The starting design was a 63-residue minibinder with three helices, two of which lay against its target, a DUF6968 family protein from Nocardia.

Target: MLADGERVVCEMLVGPNPEEDRSADGDEGTSVGDWKHPVIARRELRKGEGPVIVSIGLPYQPHQDEPHTWFCPFMIEGLDKLVDQYSGGVDAVQALELGMKMIGDVLAFYNKDGAITWDGHPDLGFPRH

Starting design: MLTRREREIRDGEQYVENLFEILGDAGPDDEEIEEAIKRAAKYVGLSEEVADEVIDRLRRRRR

In silico complex, binder last:
């Protein structure tokens, strides 16, 4: 009996058989539940009676041989359209910083009428400069 | 091999392009979207000259 040498086997199981979608569980969020990026941060906002969910994914290198190219993926659910986009940077930190700024720019555009709030406040807490 | 300045411009242009892709289908007048894009370009460190060029290029592609 040798369970040890098979951590690799456990990792392979991830691909073909979907583990439980603890985050999505099949409700409205099939978008986030099917998202290929690990979520590292999430913020729930309100627009009227519906939620607006911001998800920030783990920064990654799109190409292994480009050491100064990092993408930070992000998703915004609950707007008129699904936002599934990324920002780039020279490292993971810069990509994350620019990702949060782009989220702020998008939300500011959609929040011209002030209908989106965070815990009842109009300041949504993302950097915008 | 890109220099530091060239990488900053590349990342800033990518930022503006991706933001334009998100906002450009909103359909409001171009001035509102352009204002949002110009503000973002300054925020990510693009010079006004580079930002104007990126915006002009994106507009030509969408029209």
């Amino acid at each position: 009996m040798l369970a040890d040498g098979e951590r690799v086997v456990c990792e392979m199981l991830v691909g073909p058989n979907p583990e439980e979608d603890r985050s999505a569980d099949g409700d409205e969020g099939t978008s986030v539940g099917d998202w290929k990026h690990p979520v590292i941060a999430r913020r729930e906002l309100r627009k009227g009676e519906g939620p607006v969910i911001v998800s920030i994914g783990l920064p990654y290198q799109p190409h292994q041989d480009e050491p100064h190219t990092w993408f930070c993926p992000f998703m915004i659910e609950g707007l008129d359209k699904l936002v599934d986009q990324y920002s780039g940077g020279v490292d993971a930190v810069q990509a994350l910083e620019l990702g949060m700024k782009m989220i702020g720019d998008v939300l500011a555009f959609y929040n011209k009428d002030g209908a989106i709030t965070w815990d009842g406040h109009p300041d949504l807490g993302f950097p915008r400069h | 091999m890109l220099t530091r300045r060239e990488r900053e411009i590349r990342d800033g242009e990518q930022y503006v392009e991706n933001l334009f892709e998100i906002l450009g289908d909103a359909g409001p007048d171009d001035e509102e979207i352009e204002e949002a894009i110009k503000r973002a370009a300054k925020y990510v460190g693009l010079s006004e000259e580079v930002a104007d060029e990126v915006i002009d290029r994106l507009r030509r592609r969408r029209r």

All structures and outcomes described here were computed by prediction rather than measured.

The binder's first helix ran from the target loops bearing His68 and Val90 along a surface formed by strands and a helix. Binder Tyr15 rested on target Leu98, Lys101 and Met102, while binder Ile22 met target Phe74, Val83, Gln85 and Val106. From the second helix, binder Glu32 formed a salt bridge with target Lys112, and binder Tyr43 reached the target's C-terminal His129.

## Mutant 1

Ile9→Asp/Asp11→His ranked better than the starting design and was carried forward. In the first helix, Asp11 had rested only on target Gly89. Histidine packed against target Thr69, Gly88, Gly89 and Val90 and hydrogen-bonded to the backbone of His68 and Gly89. Glycines leave the backbone accessible to a flat, polar ring, which probably explained the gain, although the non-contacting mutation at position 9 was not tested separately.

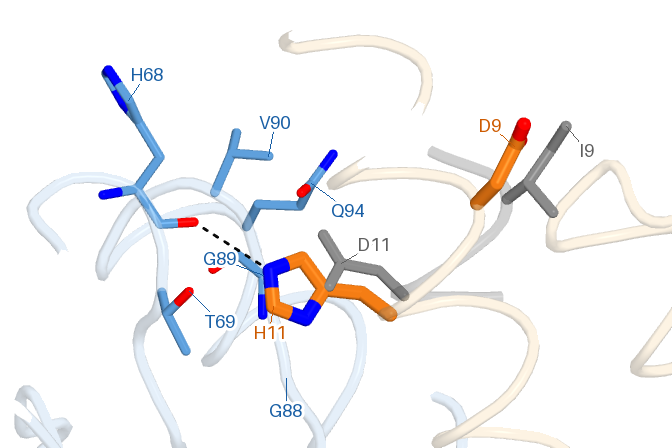
Asp11→His and Ile9→Asp with target His68, Thr69, Gly89 and Val90; old side chains are gray, new ones orange and target residues blue. In every panel, a dashed line is a polar contact in that particular model; the text goes by what most predictions agree on, which may be fewer bonds.

## Mutant 2

His11→Thr/Glu21→Gln ranked worse than the best design so far. Threonine, apparently too short, lost both backbone hydrogen bonds and only grazed the target around Gly89. Binder position 21 made little contact before or after.

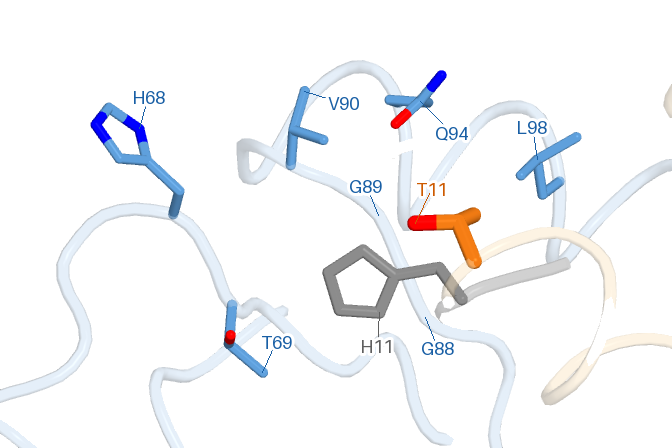
His11→Thr beside target His68, Gly88, Gly89 and Val90.

## Mutant 3

With His11→Arg/Leu19→Ala/Leu23→Phe/Asp25→Gln, the design ranked far worse. It could not be placed reliably on the target, so its new contacts were unknown. The replaced residues had supplied the histidine's hydrogen bonds, packing against target Asp105 and Phe109, and a salt bridge to target Lys81. Any of these might have mattered.

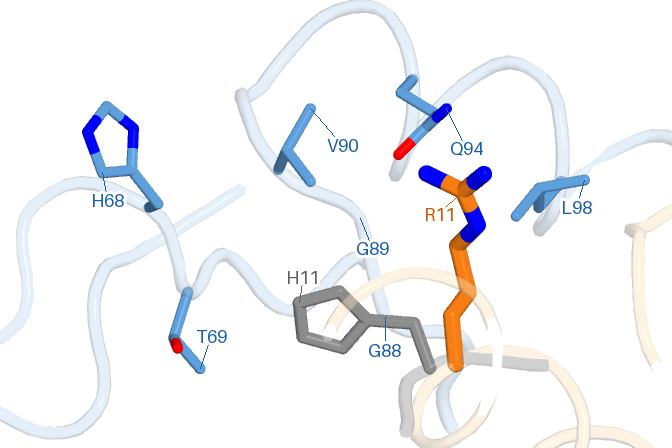
His11→Arg, overlaid on the earlier design's pose, near target His68, Gly89 and Val90.

## Mutant 4

Glu21→Asp/Leu23→Phe/Ala40→Val ranked worse. Binder Phe23 reached target Val106 and Tyr110 as well as Phe109, and binder Val40 met target His129, while position 21 stayed peripheral. However, binder Ile22 lost target Phe74, suggesting that the added bulk disturbed existing packing.

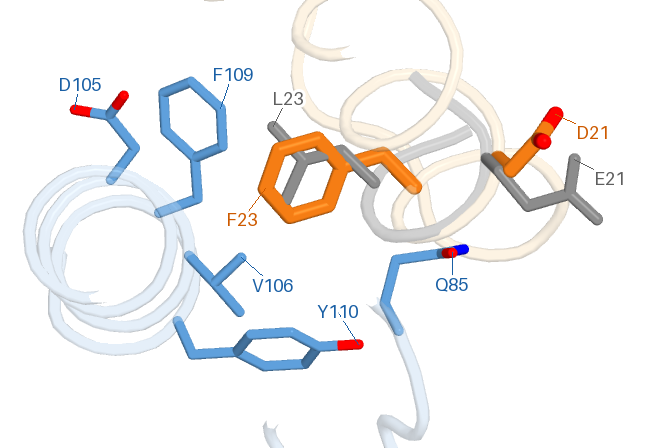
Leu23→Phe and Glu21→Asp with target Gln85, Val106, Phe109 and Tyr110.

## Mutant 5

The pair Glu8→Ile/Tyr43→Arg ranked worse. Arginine gave up tyrosine's packing on target Lys101, but gained a salt bridge to target Asp105 and hydrogen bonds to the backbone of target Pro127 and Arg128. Binder position 8 remained marginal. These contacts did not readily explain the decline.

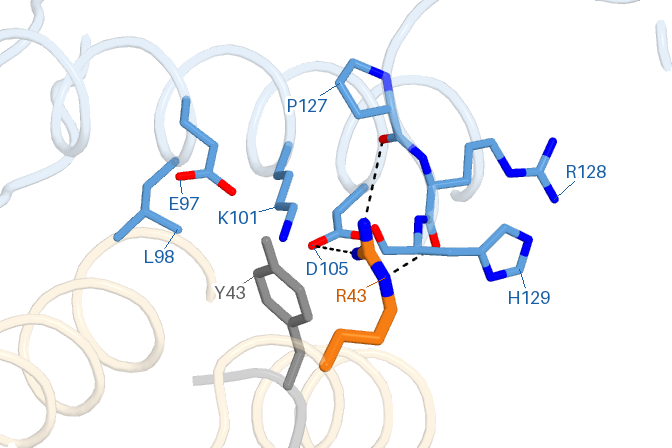
Tyr43→Arg among target Lys101, Asp105, Arg128 and His129.

## Mutant 6

Glu8→Gln/Arg39→Ser ranked about the same and was not kept. Two glancing contacts became definite: binder Gln8 touched target Val90 and hydrogen-bonded to target Gln94, and binder Ser39 bonded to target His129. Such bonds may do little more than replace those made with water.

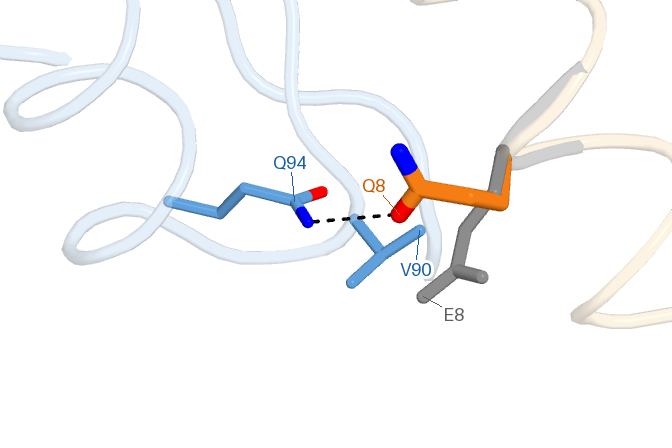
Glu8→Gln beside target Val90 and Gln94.

## Mutant 7

Arg7→Glu/Tyr43→Asp/Val50→Leu/Glu53→Arg ranked better and became the best design so far. Binder position 7 still touched target His68, and positions 50 and 53, in the third helix, made no lasting contact. Binder Asp43 retained target His129 but lost Lys101 and sat near the like charge of target Asp105. Elsewhere, binder Arg4 and Val44 gained target Val90 and Leu98, respectively, while binder Gln14 left target Tyr86. A subtle change in fit was possible, but no single mutation accounted for the gain.

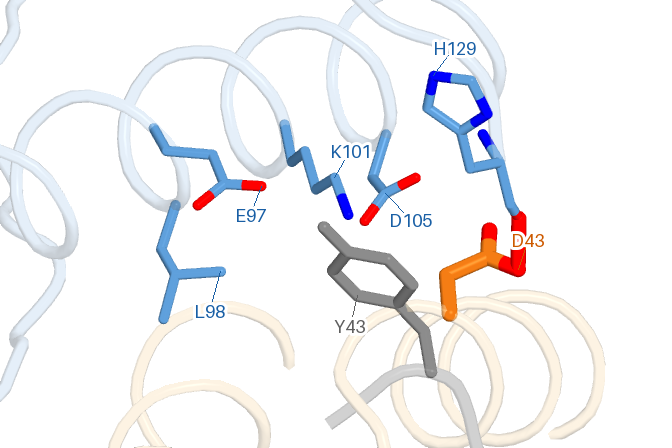
Tyr43→Asp near target Lys101, Asp105 and His129.

## Mutant 8

His11→Asn/Leu19→Phe/Arg59→Leu ranked worse. Asparagine kept only the packing on target Gly88 and Gly89, without the hydrogen bonds, and the binder's second helix lost contacts with target Leu98, Phe109 and Lys112. These losses seemingly outweighed binder Phe19's new contact with target Val106. Binder position 59 stayed clear of the target.

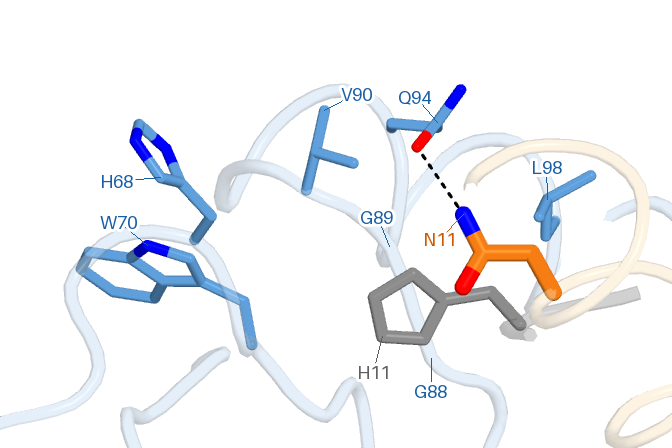
His11→Asn beside target His68, Gly88 and Gly89.

## Mutant 9

The combination Leu19→Phe/Glu21→Asp/Asp43→His ranked better and was adopted. Binder His43 replaced the like-charge pairing with a hydrogen bond to target Asp105, bonded to the backbone of target His129, and packed from target Lys101 across to the C-terminal tail. Binder Phe19 added target Met102 and Val106 to leucine's contact with Asp105. Relieved repulsion and fuller hydrophobic packing plausibly both helped, even though binder position 21 lost its hydrogen bonds to target Lys81 and Gln85.

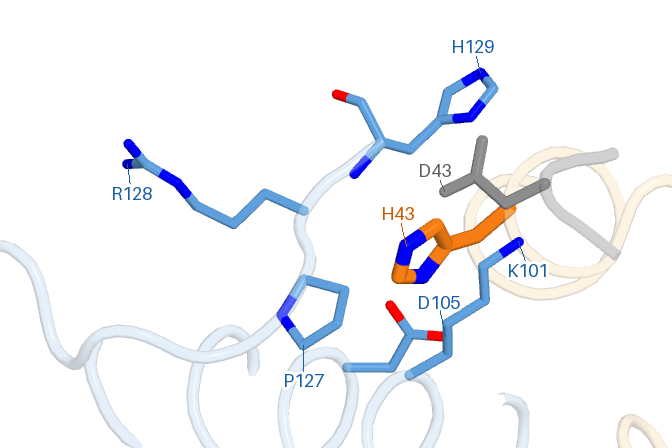
Asp43→His among target Lys101, Asp105, Pro127, Arg128 and His129.

## Mutant 10

Arg39→Ala/Ser47→Asp/Arg62→Leu left the ranking essentially unchanged and was set aside. None of the original residues had steadily touched the target, and among their replacements only Ala39 brushed it, at His129.

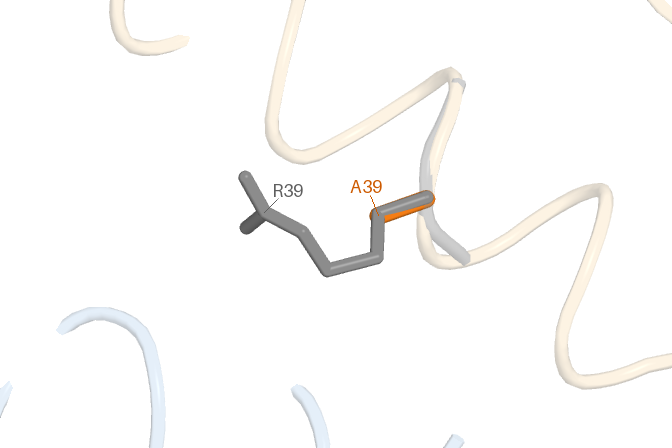
Arg39→Ala, with no target residue near enough to draw.

## Mutant 11

Tyr15→Leu/Asn18→Asp/Ala26→Leu ranked far worse, and no dependable pose emerged. Leucine lacked the hydroxyl of binder Tyr15, which had hydrogen-bonded to target Asp105 and the backbone of Lys101 and Met102. Aspartate lacked the donor group of binder Asn18, which had bonded to the backbone of target Tyr86. Either loss seemed a likelier cause than the peripheral loop mutation at 26.

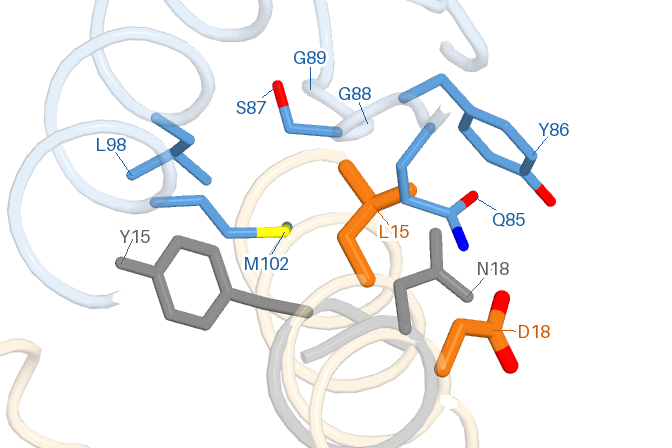
Tyr15→Leu and Asn18→Asp, overlaid on the earlier design's pose, with target Gln85, Tyr86, Leu98 and Met102.

## Mutant 12

After Arg4→Met/Glu8→Leu/Ile22→Val/Glu34→Arg, the design ranked worse. Valine, one carbon smaller than isoleucine, no longer reached target Phe74, and binder Leu8 traded a hydrogen bond to target Gln94 for packing on target Val90. Both changes may have contributed. Binder Met4 added target His68, while position 34 remained out of contact.

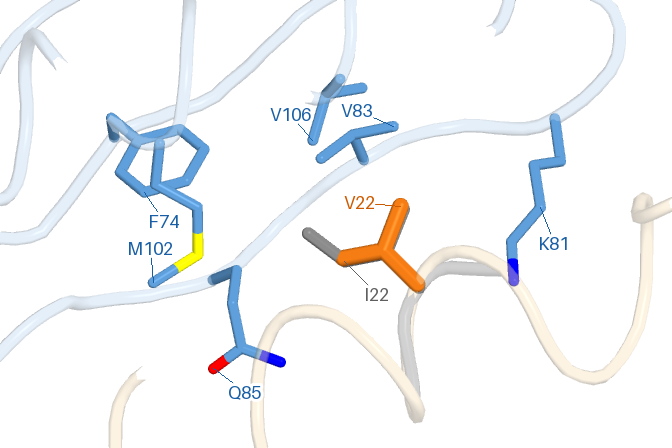
Ile22→Val with target Phe74, Val83, Gln85 and Val106.

## Mutant 13

Glu8→Asp/Tyr15→His/Glu32→Gln/Ala40→Pro ranked far worse. The modelled complex was too uncertain to interpret. Removing the central tyrosine, neutralizing the partner of target Lys112 and putting proline into the second helix were all plausible causes.

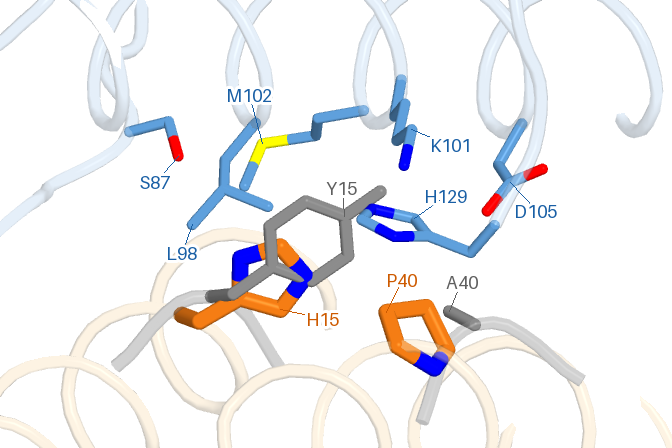
Tyr15→His and Ala40→Pro with target Leu98, Met102, Asp105 and His129.

## Mutant 14

The double mutant Arg10→Pro/Tyr15→Phe ranked far worse. Without a hydroxyl, binder Phe15 made none of tyrosine's hydrogen bonds and touched only target Met102. Proline removed the bond to target Thr69 and may have distorted the first helix, where binder Arg4, Glu7 and Glu8 all lost contacts. The two effects could not be separated.

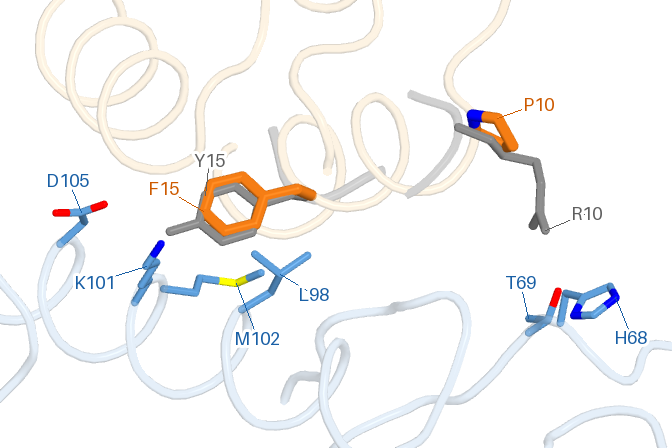
Tyr15→Phe and Arg10→Pro with target Thr69, Lys101, Met102 and Asp105.

## Mutant 15

Arg4→Met/His11→Leu/Lys42→Tyr/His43→Thr ranked far worse. Binder Leu11 preserved histidine's packing but not its hydrogen bonds, hinting that filling the space was insufficient. Binder Thr43 still bonded to target Asp105 but no longer reached the tail. Binder positions 4 and 42 kept their previous partners.

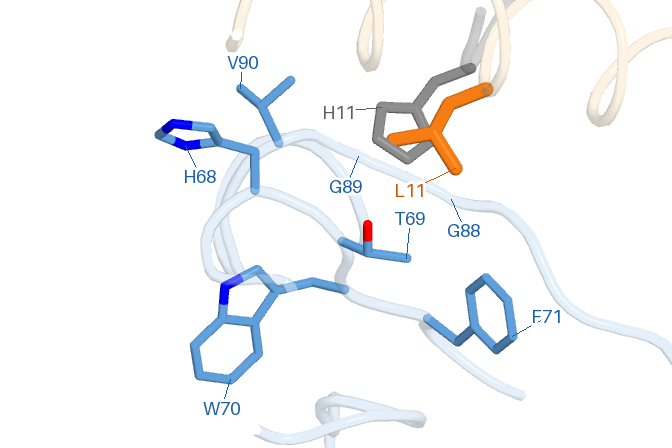
His11→Leu beside target His68, Thr69, Gly89 and Val90.

## Mutant 16

With Glu8→Lys/Arg10→Val/Glu32→Val, the binder ranked far worse. Each mutation removed a polar link to the target: the hydrogen bonds to Gln94 and Thr69 and the salt bridge to Lys112, respectively. Binder Val32 still lay against target Phe109, so the lost links probably mattered, at least collectively.

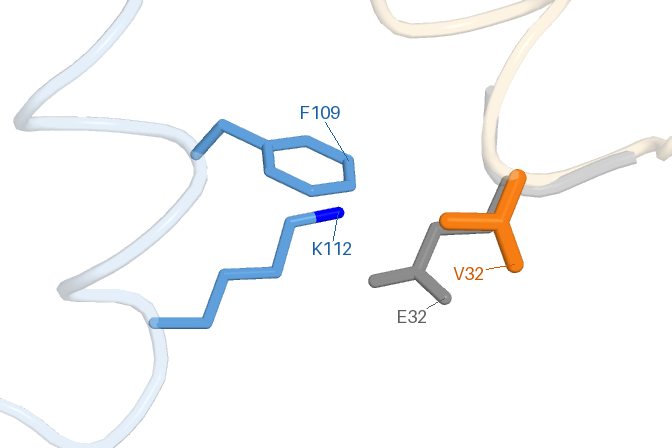
Glu32→Val beside target Phe109 and Lys112.

## Mutant 17

Arg4→Gln/Glu32→Gln/Ala40→Trp ranked worse. Tryptophan packed against target Asp105, which alanine had only skimmed, and the binder shifted, perhaps to accommodate the ring. Binder Gln4 gained target His68, but binder Gln32 lost target Phe109 and Lys112, and binder Phe19 lost target Met102.

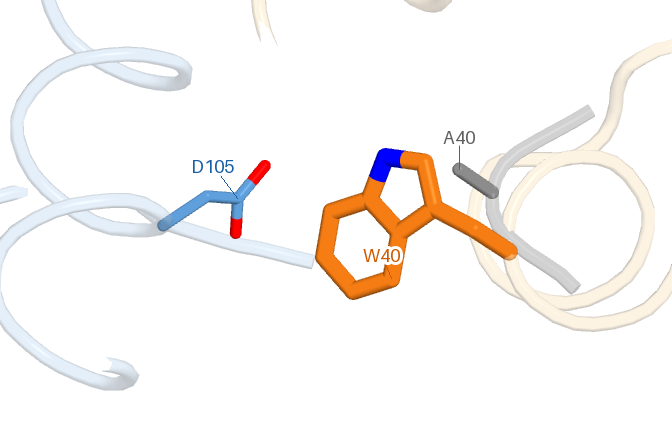
Ala40→Trp near target Asp105, with the old binder overlaid on the new pose.

## Mutant 18

His11→Gln/Ala26→Gln/Ala40→Leu/His43→Leu ranked far worse. Binder Gln11 kept the bond to target Gly89 but not to His68, and binder Leu43 retained only packing on target His129. Position 40 remained marginal. A new hydrogen bond from binder Gln26 to target Tyr110 apparently could not offset losing both histidines.

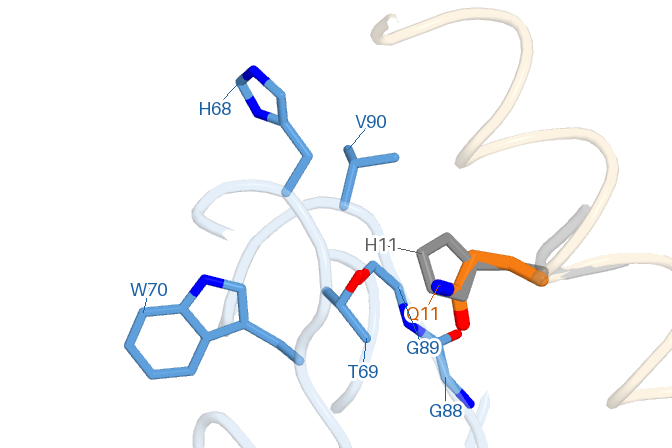
His11→Gln beside target His68, Gly88 and Gly89.

## Mutant 19

The set Glu7→Asp/Ala26→Gln/Ala40→Gly/Val44→Pro ranked far worse. Contacts changed little at binder positions 7 and 26. Glycine and proline, however, both tend to destabilize helices, which may explain why the second helix lost packing on target Leu98, its Ala36 contact with target Phe109, and its salt bridge to target Lys112.

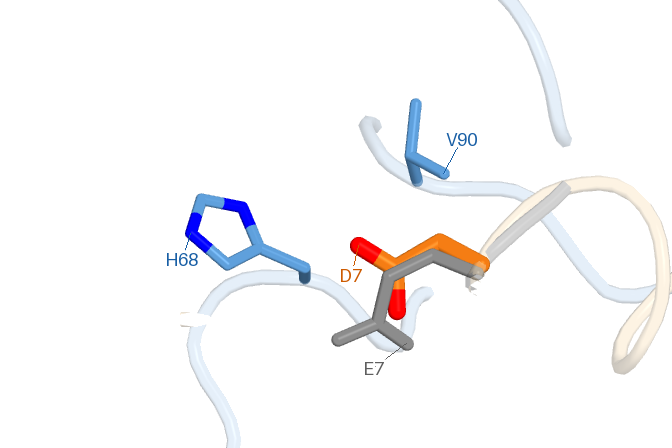
Glu7→Asp beside target His68 and Val90.

## The final design

Mutant 9 was the best overall and ranked far better than the start, with a confidently predicted interface. Its net changes were Arg7→Glu/Ile9→Asp/Asp11→His/Leu19→Phe/Glu21→Asp/Tyr43→His/Val50→Leu/Glu53→Arg.

Final design: MLTRREEEDRHGEQYVENFFDILGDAGPDDEEIEEAIKRAAKHVGLSEELADRVIDRLRRRRR

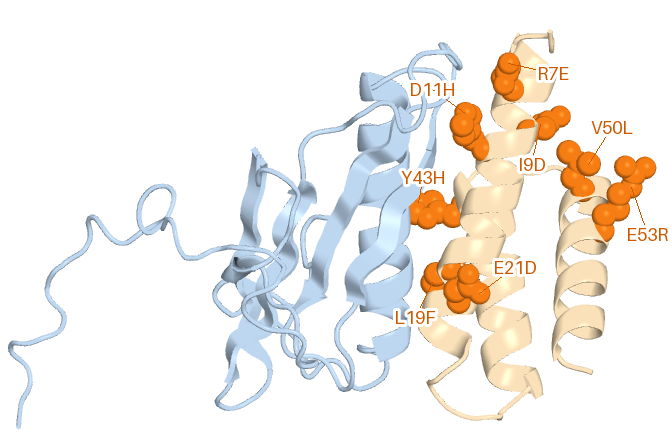
The final complex, with the target pale blue, the binder pale orange and side chains that differ from the start as orange spheres.

## What the target wants from a binder

The predictions favored rings that both packed and hydrogen-bonded at three binder positions: His11 against the target backbone at His68 and Gly89, Tyr15 against the target helix around Met102, and His43 between target Asp105 and the tail. Every mutant that replaced one of these ranked worse or far worse, although each also carried other mutations.

Around them, the favored binder placed hydrophobic Phe19 on target Met102 and Val106, Ile22 within reach of target Phe74, and Leu23 on target Phe109. It also kept polar links from binder Glu8, Arg10, Asn18, Asp25 and Glu32 to target Gln94, Thr69, Tyr86, Lys81 and Lys112, respectively.

The predictions disfavored designs that removed several such links, put proline or glycine into the contacting helices, or added bulk at binder positions 23 and 40. Extra contacts alone did not ensure better predicted binding, particularly when they came at the expense of existing ones.